Substitutions in a minibinder against a DUF2750 domain-containing protein

The target was a DUF2750 domain-containing protein from Flavobacteriaceae: MIKNFIKKIIKNDSVYIIEYKDEIAIAESLLFKTDANKPVNVVCFWSDKEQAMKCCNEIWKNYKPNEVCIATFIEDYLVNIYNESFIVGIDFNEKIEGIEADPLDVISELIKELKKHNINLELEYFKNLTDLENQLQKLL

The starting design was a 79-residue minibinder with three helices: MSREMIKALQDIIEEELPGEDPLLLFAVRGLIRFARKRGLGKDTPEDFRRILRENSEEIRAEREAIKERHRRRFRRRER

Structure prediction before any mutation:
Amino acid sequence: MIKNFIKKIIKNDSVYIIEYKDEIAIAESLLFKTDANKPVNVVCFWSDKEQAMKCCNEIWKNYKPNEVCIATFIEDYLVNIYNESFIVGIDFNEKIEGIEADPLDVISELIKELKKHNINLELEYFKNLTDLENQLQKLL
Amino acid sequence: MSREMIKALQDIIEEELPGEDPLLLFAVRGLIRFARKRGLGKDTPEDFRRILRENSEEIRAEREAIKERHRRRFRRRER
Repeated sequence: MIKNFIKKIIKNDSVYIIEYKDEIAIAESLLFKTDANKPVNVVCFWSDKEQAMKCCNEIWKNYKPNEVCIATFIEDYLVNIYNESFIVGIDFNEKIEGIEADPLDVISELIKELKKHNINLELEYFKNLTDLENQLQKLL
Repeated sequence: MSREMIKALQDIIEEELPGEDPLLLFAVRGLIRFARKRGLGKDTPEDFRRILRENSEEIRAEREAIKERHRRRFRRRER
């Protein structure tokens, strides 16, 4: 469930990606197609480093896990995923299966959980979490 | 990119494309990507302003297409 992913990454102030030569792991969506009838690109994230490492096989065998803090996850990854019309993959297993999510929903759930715990996340491009939340509501 | 440059680019977007994108960060990052596709990825605010002004109709269309693709893909389309 996305909620458990959100709680875990906030607790650790980290989410994991896997990369090779500056290329982040991209999977093919099982749920969504582009207008050209091709699978939508899924940008993959893990709450657990070891689960991410289990995916460093076959097509991703040379990929390595990297840690990303929550502020960067929001401002650089999730925002860019929306702009590319891609989607988010959450805690995929070694068969490249897991939750596919709307990047805007992930941001929304992160803000809700951060505010619930009174965590003031310092943002670079947005004034604060409330500013981001207000702008996000106009797109949802 | 520095905070001063980010703010300058955001101000330019508000001046040239008022009321366009509710997420200013998306607009700045999306517009930089748009400029790079046209080989105009310059570092100066003056070049950025010119790109926005000269391409405003195409930029608005691309931003609307992004929003429409997102809306179609997820359950909130009935709104």

The site combined hydrophobic patches with acidic residues. The binder's first helix lay against the target loop carrying Glu124 and Tyr125. Its second helix crossed target Val79 and Asn83, with the preceding loop beside target Gln135 and Leu139. Its third helix ran past target Tyr82 and Ser85 toward Phe32, Ile87 and Asp102.

All structures and all gains or losses in binding described here were computed, and none was checked by experiment. Each variant was made from the best binder so far, called the reference, and compared with it. The starting design was the first reference.

1. Arg72→Glu left predicted affinity about the same. In the third helix, Arg72 had formed a salt bridge with target Asp35, whereas glutamate found no lasting partner. That bridge therefore seemed to contribute little. The reference was unchanged.

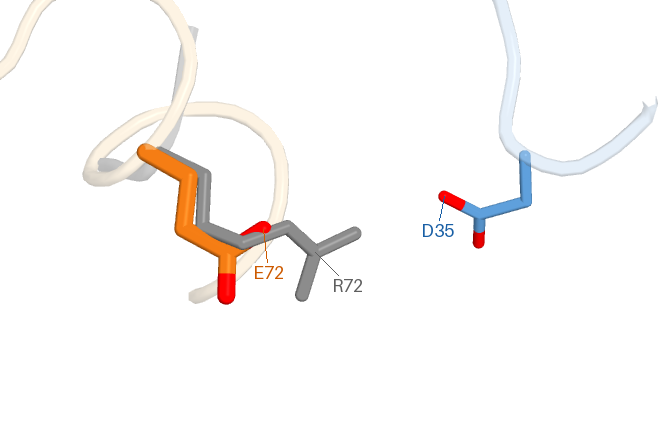
Arg72→Glu beside target Asp35, with the old side chain in gray, the new one in orange and target residues in blue. The close-ups each come from a single predicted structure, whose polar contacts are dashed; the text goes by what most predictions agree on, which may be fewer bonds.

2. Arg63→Leu + Arg69→Lys + His70→Arg + Arg76→Pro was predicted to bind far worse and was dropped. These third-helix positions had made polar contacts with target Asn83, Ser85, Asp102 and Asp105. The variant could not be placed reliably on the target. Lost hydrogen bonds or a helix-disrupting proline might have been responsible, but their effects could not be separated.

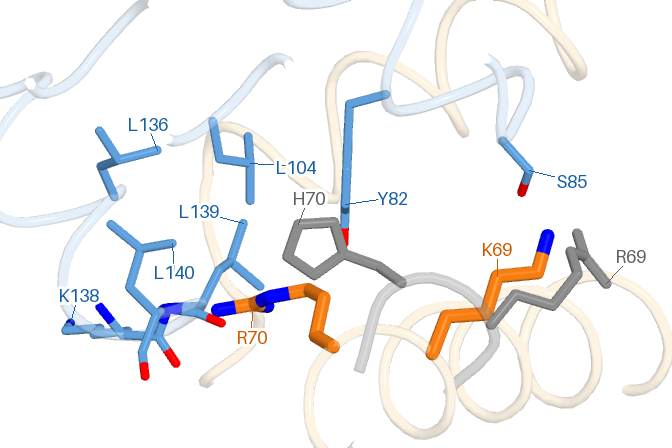
His70→Arg and Arg69→Lys, overlaid on the reference pose near target Tyr82, Ser85 and Leu104.

3. His70→Phe alone gave much lower predicted affinity and was discarded. The histidine had rested against target Tyr82, Asp102 and Leu104 while hydrogen-bonding to Asp102. With phenylalanine, no dependable binding arrangement emerged. Phenylalanine retains an aromatic ring but lacks the ring nitrogens, which suggested that histidine's polarity or smaller size mattered.

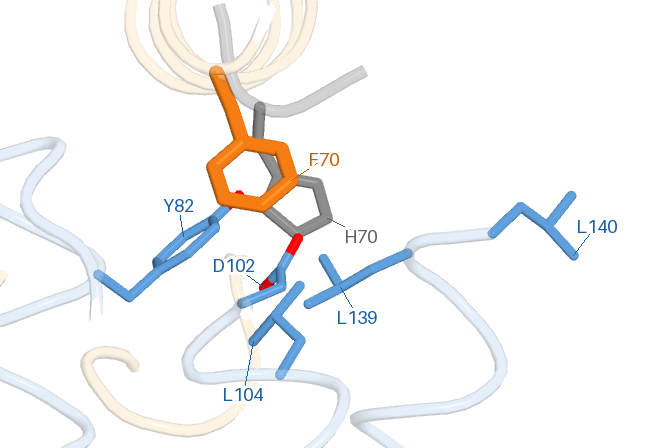
His70→Phe among target Tyr82, Asp102 and Leu104.

4. Leu23→Gln + Phe26→Leu + Phe74→Glu underperformed severely in silico and was set aside. Binder Leu23 had touched target Gln135, Phe26 had met target Val79, and Phe74 had lain against target Phe32, Ile87, Ala101 and Asp102. The new complex was too uncertain to interpret. Glutamate plausibly suited that partly hydrophobic, partly acidic patch poorly, though it was not tested alone.

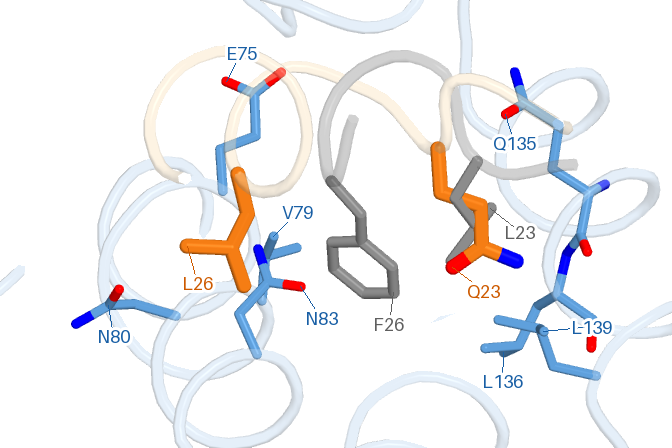
Phe26→Leu and Leu23→Gln, overlaid on the reference pose near target Val79, Asn83 and Gln135.

5. Leu25→Phe made no clear difference to predicted binding and was not kept. Early in the second helix, leucine had nestled against target Val79 and Phe126, while the larger ring only grazed target Tyr125. New packing of binder Leu23 against target Tyr82, and binder Phe26 against target Phe126, may have compensated.

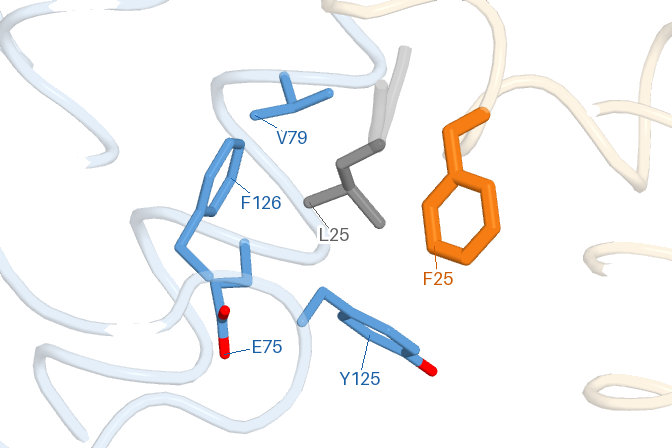
Leu25→Phe near target Val79, Tyr125 and Phe126.

6. With Leu23→Asn + Arg60→Lys + His70→Phe + Phe74→Leu, predicted affinity was far lower, and the reference stood. Binder Arg60 had made no stable target contact, but the other positions belonged to the interface. No trustworthy placement was found. His70→Phe had done similar damage alone, so this variant revealed little about its companions.

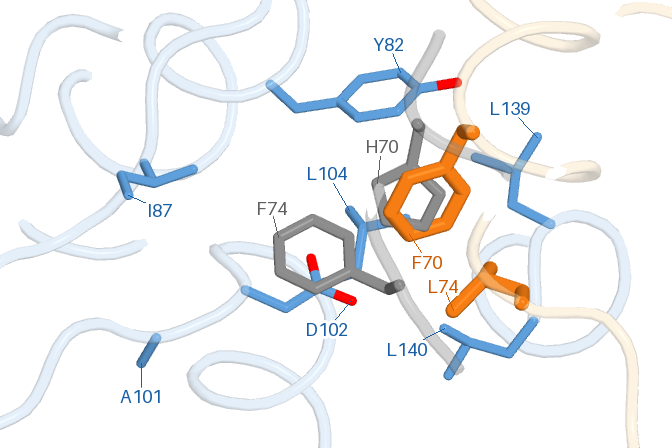
His70→Phe and Phe74→Leu, overlaid on the reference pose near target Tyr82, Ile87 and Asp102.

7. Arg76→Tyr performed about as well as the reference in silico and was not adopted. Late in the third helix, arginine had formed salt bridges with target Asp102 and Asp105 and touched Leu140. Tyrosine held no consistent contact, so those interactions appeared dispensable.

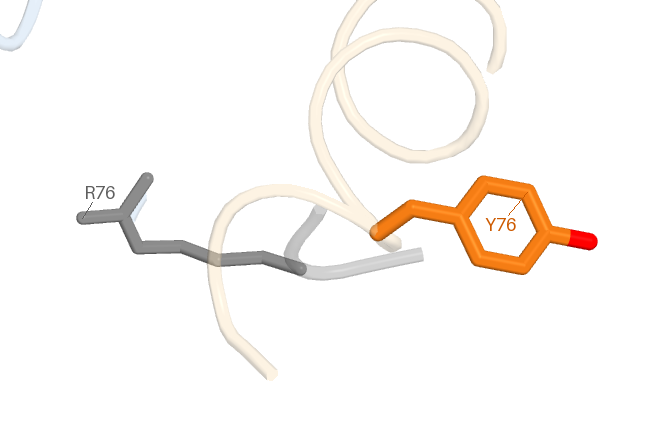
Arg76→Tyr, with the earlier binder overlaid on the new pose and no target residue close enough to draw.

8. Leu23→Ala was predicted to bind better and became the reference. In the loop before the second helix, leucine had pressed against target Gln135 and made a backbone hydrogen bond to it. Alanine only brushed that residue, and binder Leu25 now packed against it. Trimming the loop side chain may have let the neighboring helix settle more comfortably.

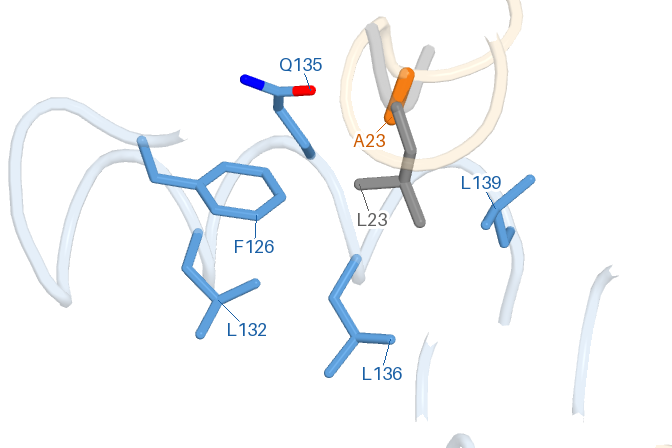
Leu23→Ala near target Phe126, Gln135 and Leu139.

9. Arg73→Glu underperformed the new reference in silico and was rejected. This third-helix arginine had lain against target Phe32 and Val40 and hydrogen-bonded to the backbone of target Ser85. Glutamate instead touched target Thr34, close to the like charge of Asp35. Lost contacts and repulsion probably outweighed new salt bridges from binder Arg75 to target Asp102 and Asp105.

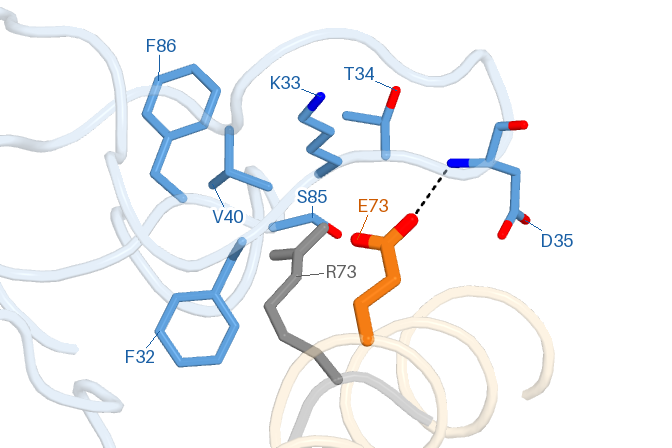
Arg73→Glu near target Phe32, Thr34, Asp35, Val40 and Ser85.

10. His70→Phe, now in the Ala23 background, was again predicted to bind far worse and was dropped. This time the ring could be located, against target Tyr82, Ser85, Asp102 and Pro103. It lacked histidine's hydrogen bond to target Asp102 and its contact with Leu104, and the alternative packing apparently could not replace them.

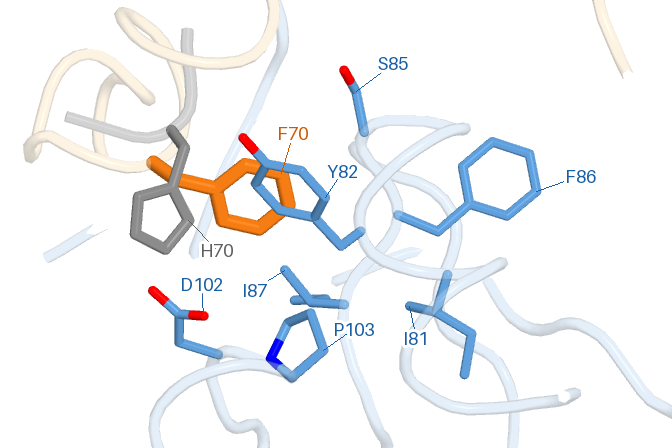
His70→Phe beside target Tyr82, Ser85, Asp102 and Pro103.

11. After Ile6→Met, predicted affinity was essentially unchanged, so the reference stayed. Isoleucine in the first helix had touched target Glu124 and Tyr125, and methionine retained the tyrosine contact. Either hydrophobic side chain seemed adequate for covering that ring.

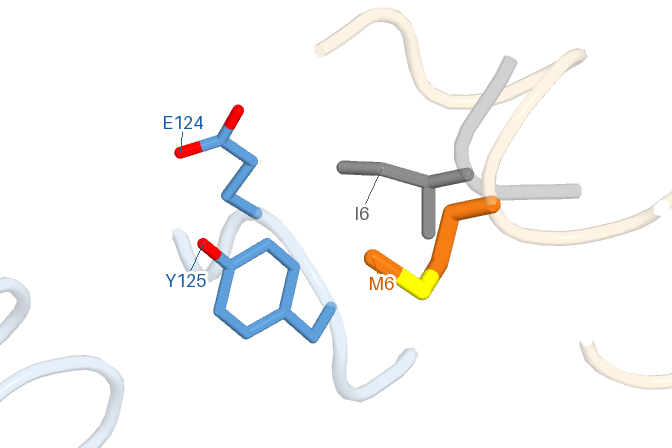
Ile6→Met beside target Glu124 and Tyr125.

12. Arg76→Lys was neutral in silico and was not retained. Despite preserving the positive charge, lysine did not maintain the salt bridges to target Asp102 and Asp105. As with tyrosine at this position, their loss carried no evident cost.

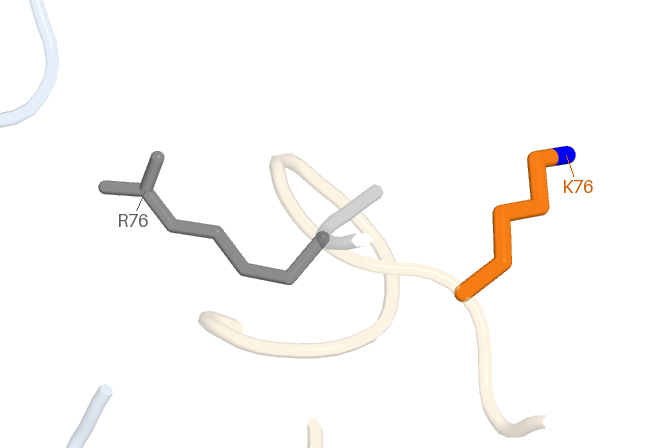
Arg76→Lys, with the earlier binder overlaid on the new pose and no target residue within drawing range.

13. Leu24→Asn + His70→Val + Arg73→Val lowered predicted affinity sharply and was discarded. Binder Asn24 gained a hydrogen bond to the backbone of target Gln135, but neither valine engaged the target steadily. The binder shifted, separating its Ile6 from target Tyr125 and breaking the bond from its Arg69 to target Ser85. The short valines probably removed third-helix anchors, consistent with earlier single substitutions at both positions.

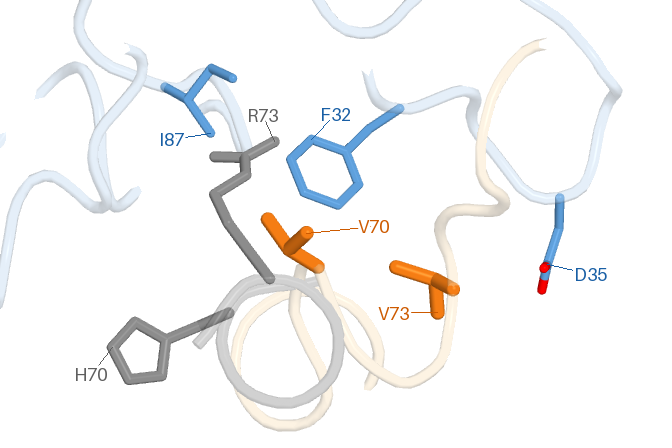
Arg73→Val and His70→Val, with the earlier binder overlaid on the new pose and target Phe32, Asp35 and Ile87 shown.

14. Ile66→Tyr was predicted to bind much worse, leaving the reference in place. This third-helix isoleucine had fitted against target Tyr82 and Asn83. Tyrosine may have been too bulky for the space, although the variant gave no reliable complex in which to check this.

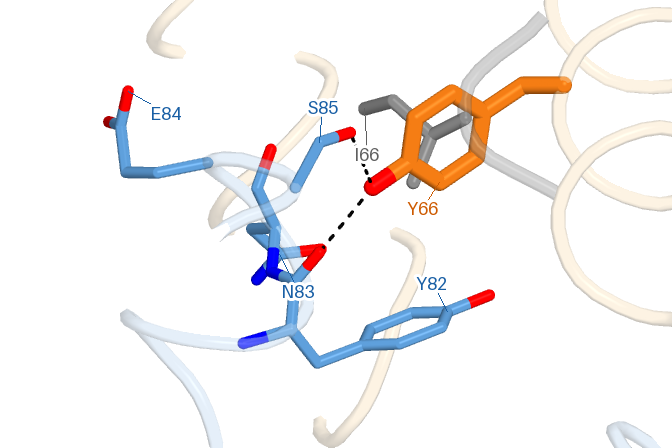
Ile66→Tyr near target Tyr82, Asn83, Glu84 and Ser85.

15. Ile13→Val + Arg29→Met + Arg76→Glu outperformed the reference in silico and replaced it. In the second helix, Arg29 had formed a salt bridge with target Asp76 and hydrogen bonds with target Tyr125 and the Glu75 backbone. Methionine instead made nonpolar contact with target Val79 and Tyr125. Binder position 13 still had no stable target contact, and Glu76 gave up arginine's salt bridges. Elsewhere, binder Lys37 paired with target Glu84. Methionine's hydrophobic fit was a plausible source of the gain, but no variant isolated it.

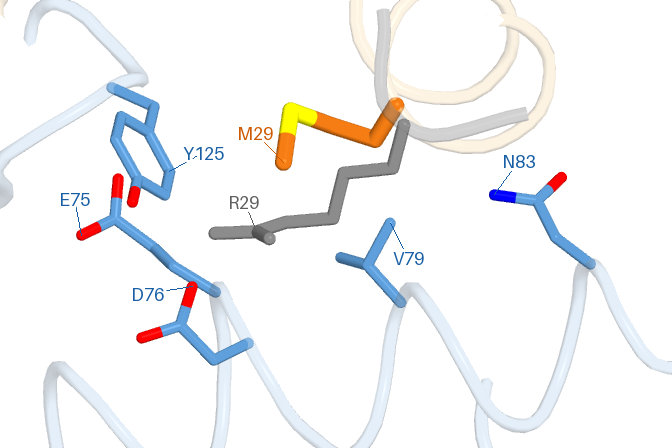
Arg29→Met near target Glu75, Asp76, Val79 and Tyr125.

16. Gln10→Ile + Gly30→Leu + Phe48→Tyr + Glu78→Arg had higher predicted affinity, and all were carried forward. Binder Gln10 had by then no persistent contact, whereas isoleucine leaned on target Tyr125. Binder Leu30 packed against target Asn83, which glycine had scarcely reached. Binder Arg3 and Lys7 also gained salt bridges to target Glu124. Positions 48 and 78 had no regular target partner before or after, so added packing was the likelier explanation, though individual contributions remained unknown.

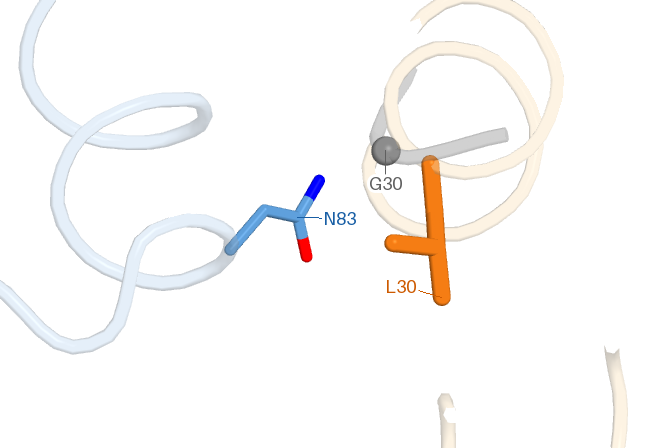
Gly30→Leu beside target Asn83.

17. Leu25→Val + Phe26→Tyr + Ile66→Val + Phe74→Arg roughly matched the reference in silico and was not taken forward. The conservative substitutions preserved most packing, with Val25 against target Tyr125 and Phe126, Tyr26 against target Val79, Tyr82, Leu104 and Leu139, and Val66 against target Tyr82 and Asn83. Binder Arg74 lost phenylalanine's contacts with target Phe32 and Ile87 but formed a salt bridge with target Asp102, perhaps an even trade.

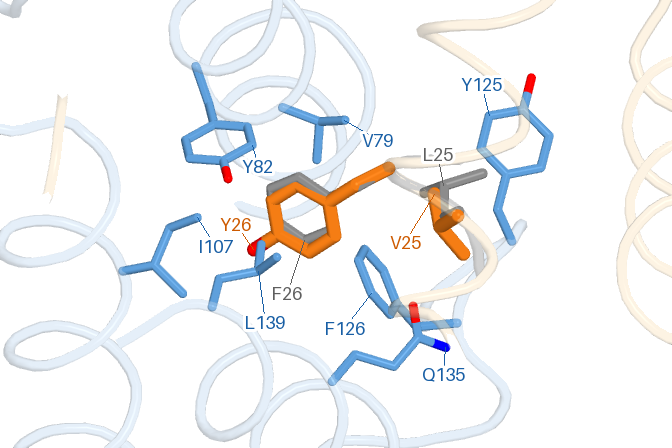
Phe26→Tyr and Leu25→Val among target Val79, Tyr82, Tyr125, Phe126 and Leu139.

18. Arg3→Thr was predicted to bind about equally well and was not kept. Near the start of the first helix, threonine still touched target Glu124 and Tyr125. It exchanged the salt bridge to the former for a hydrogen bond to the latter, suggesting that this position did not require a charge.

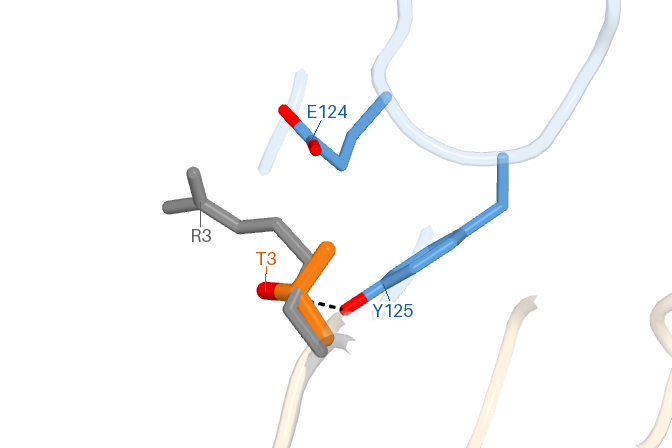
Arg3→Thr beside target Glu124 and Tyr125.

The best design overall was variant 16, which was predicted to bind far better than the start. It carried Gln10→Ile + Ile13→Val + Leu23→Ala + Arg29→Met + Gly30→Leu + Phe48→Tyr + Arg76→Glu + Glu78→Arg, and its interface was modelled with confidence.

Its sequence was: MSREMIKALIDIVEEELPGEDPALLFAVMLLIRFARKRGLGKDTPEDYRRILRENSEEIRAEREAIKERHRRRFRERRR

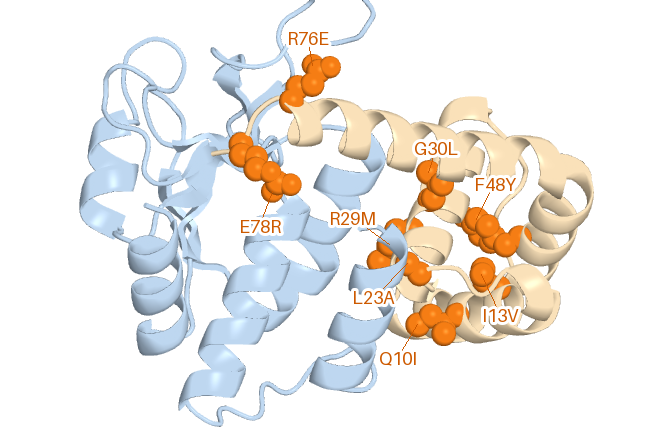
The final complex, with the target in pale blue, the binder in pale orange and side chains that differ from the start as orange spheres.

On the binder's third helix, the predictions favored His70, packed against target Tyr82 and Leu104 and hydrogen-bonded to Asp102. Every variant that replaced it fared far worse. They also favored Arg73 reaching target Phe32 and the Ser85 backbone, and a compact aliphatic side chain at position 66. Binder Phe74 covered target Phe32 and Ile87, although arginine was tolerated in one combination. The salt bridges from binder positions 72 and 76 appeared optional.

Elsewhere, the predictions favored hydrophobic coverage: binder positions 6, 10 and 25 around target Tyr125, an aromatic residue at 26 and methionine at 29 over target Val79, and leucine at 30 against target Asn83. The choices at 10, 26, 29 and 30 rested only on combined substitutions, whereas the small alanine at loop position 23 helped by itself. The clearest things to avoid in the binder were phenylalanine at 70, a bulky tyrosine at 66 and a negative charge at 73 beside target Asp35.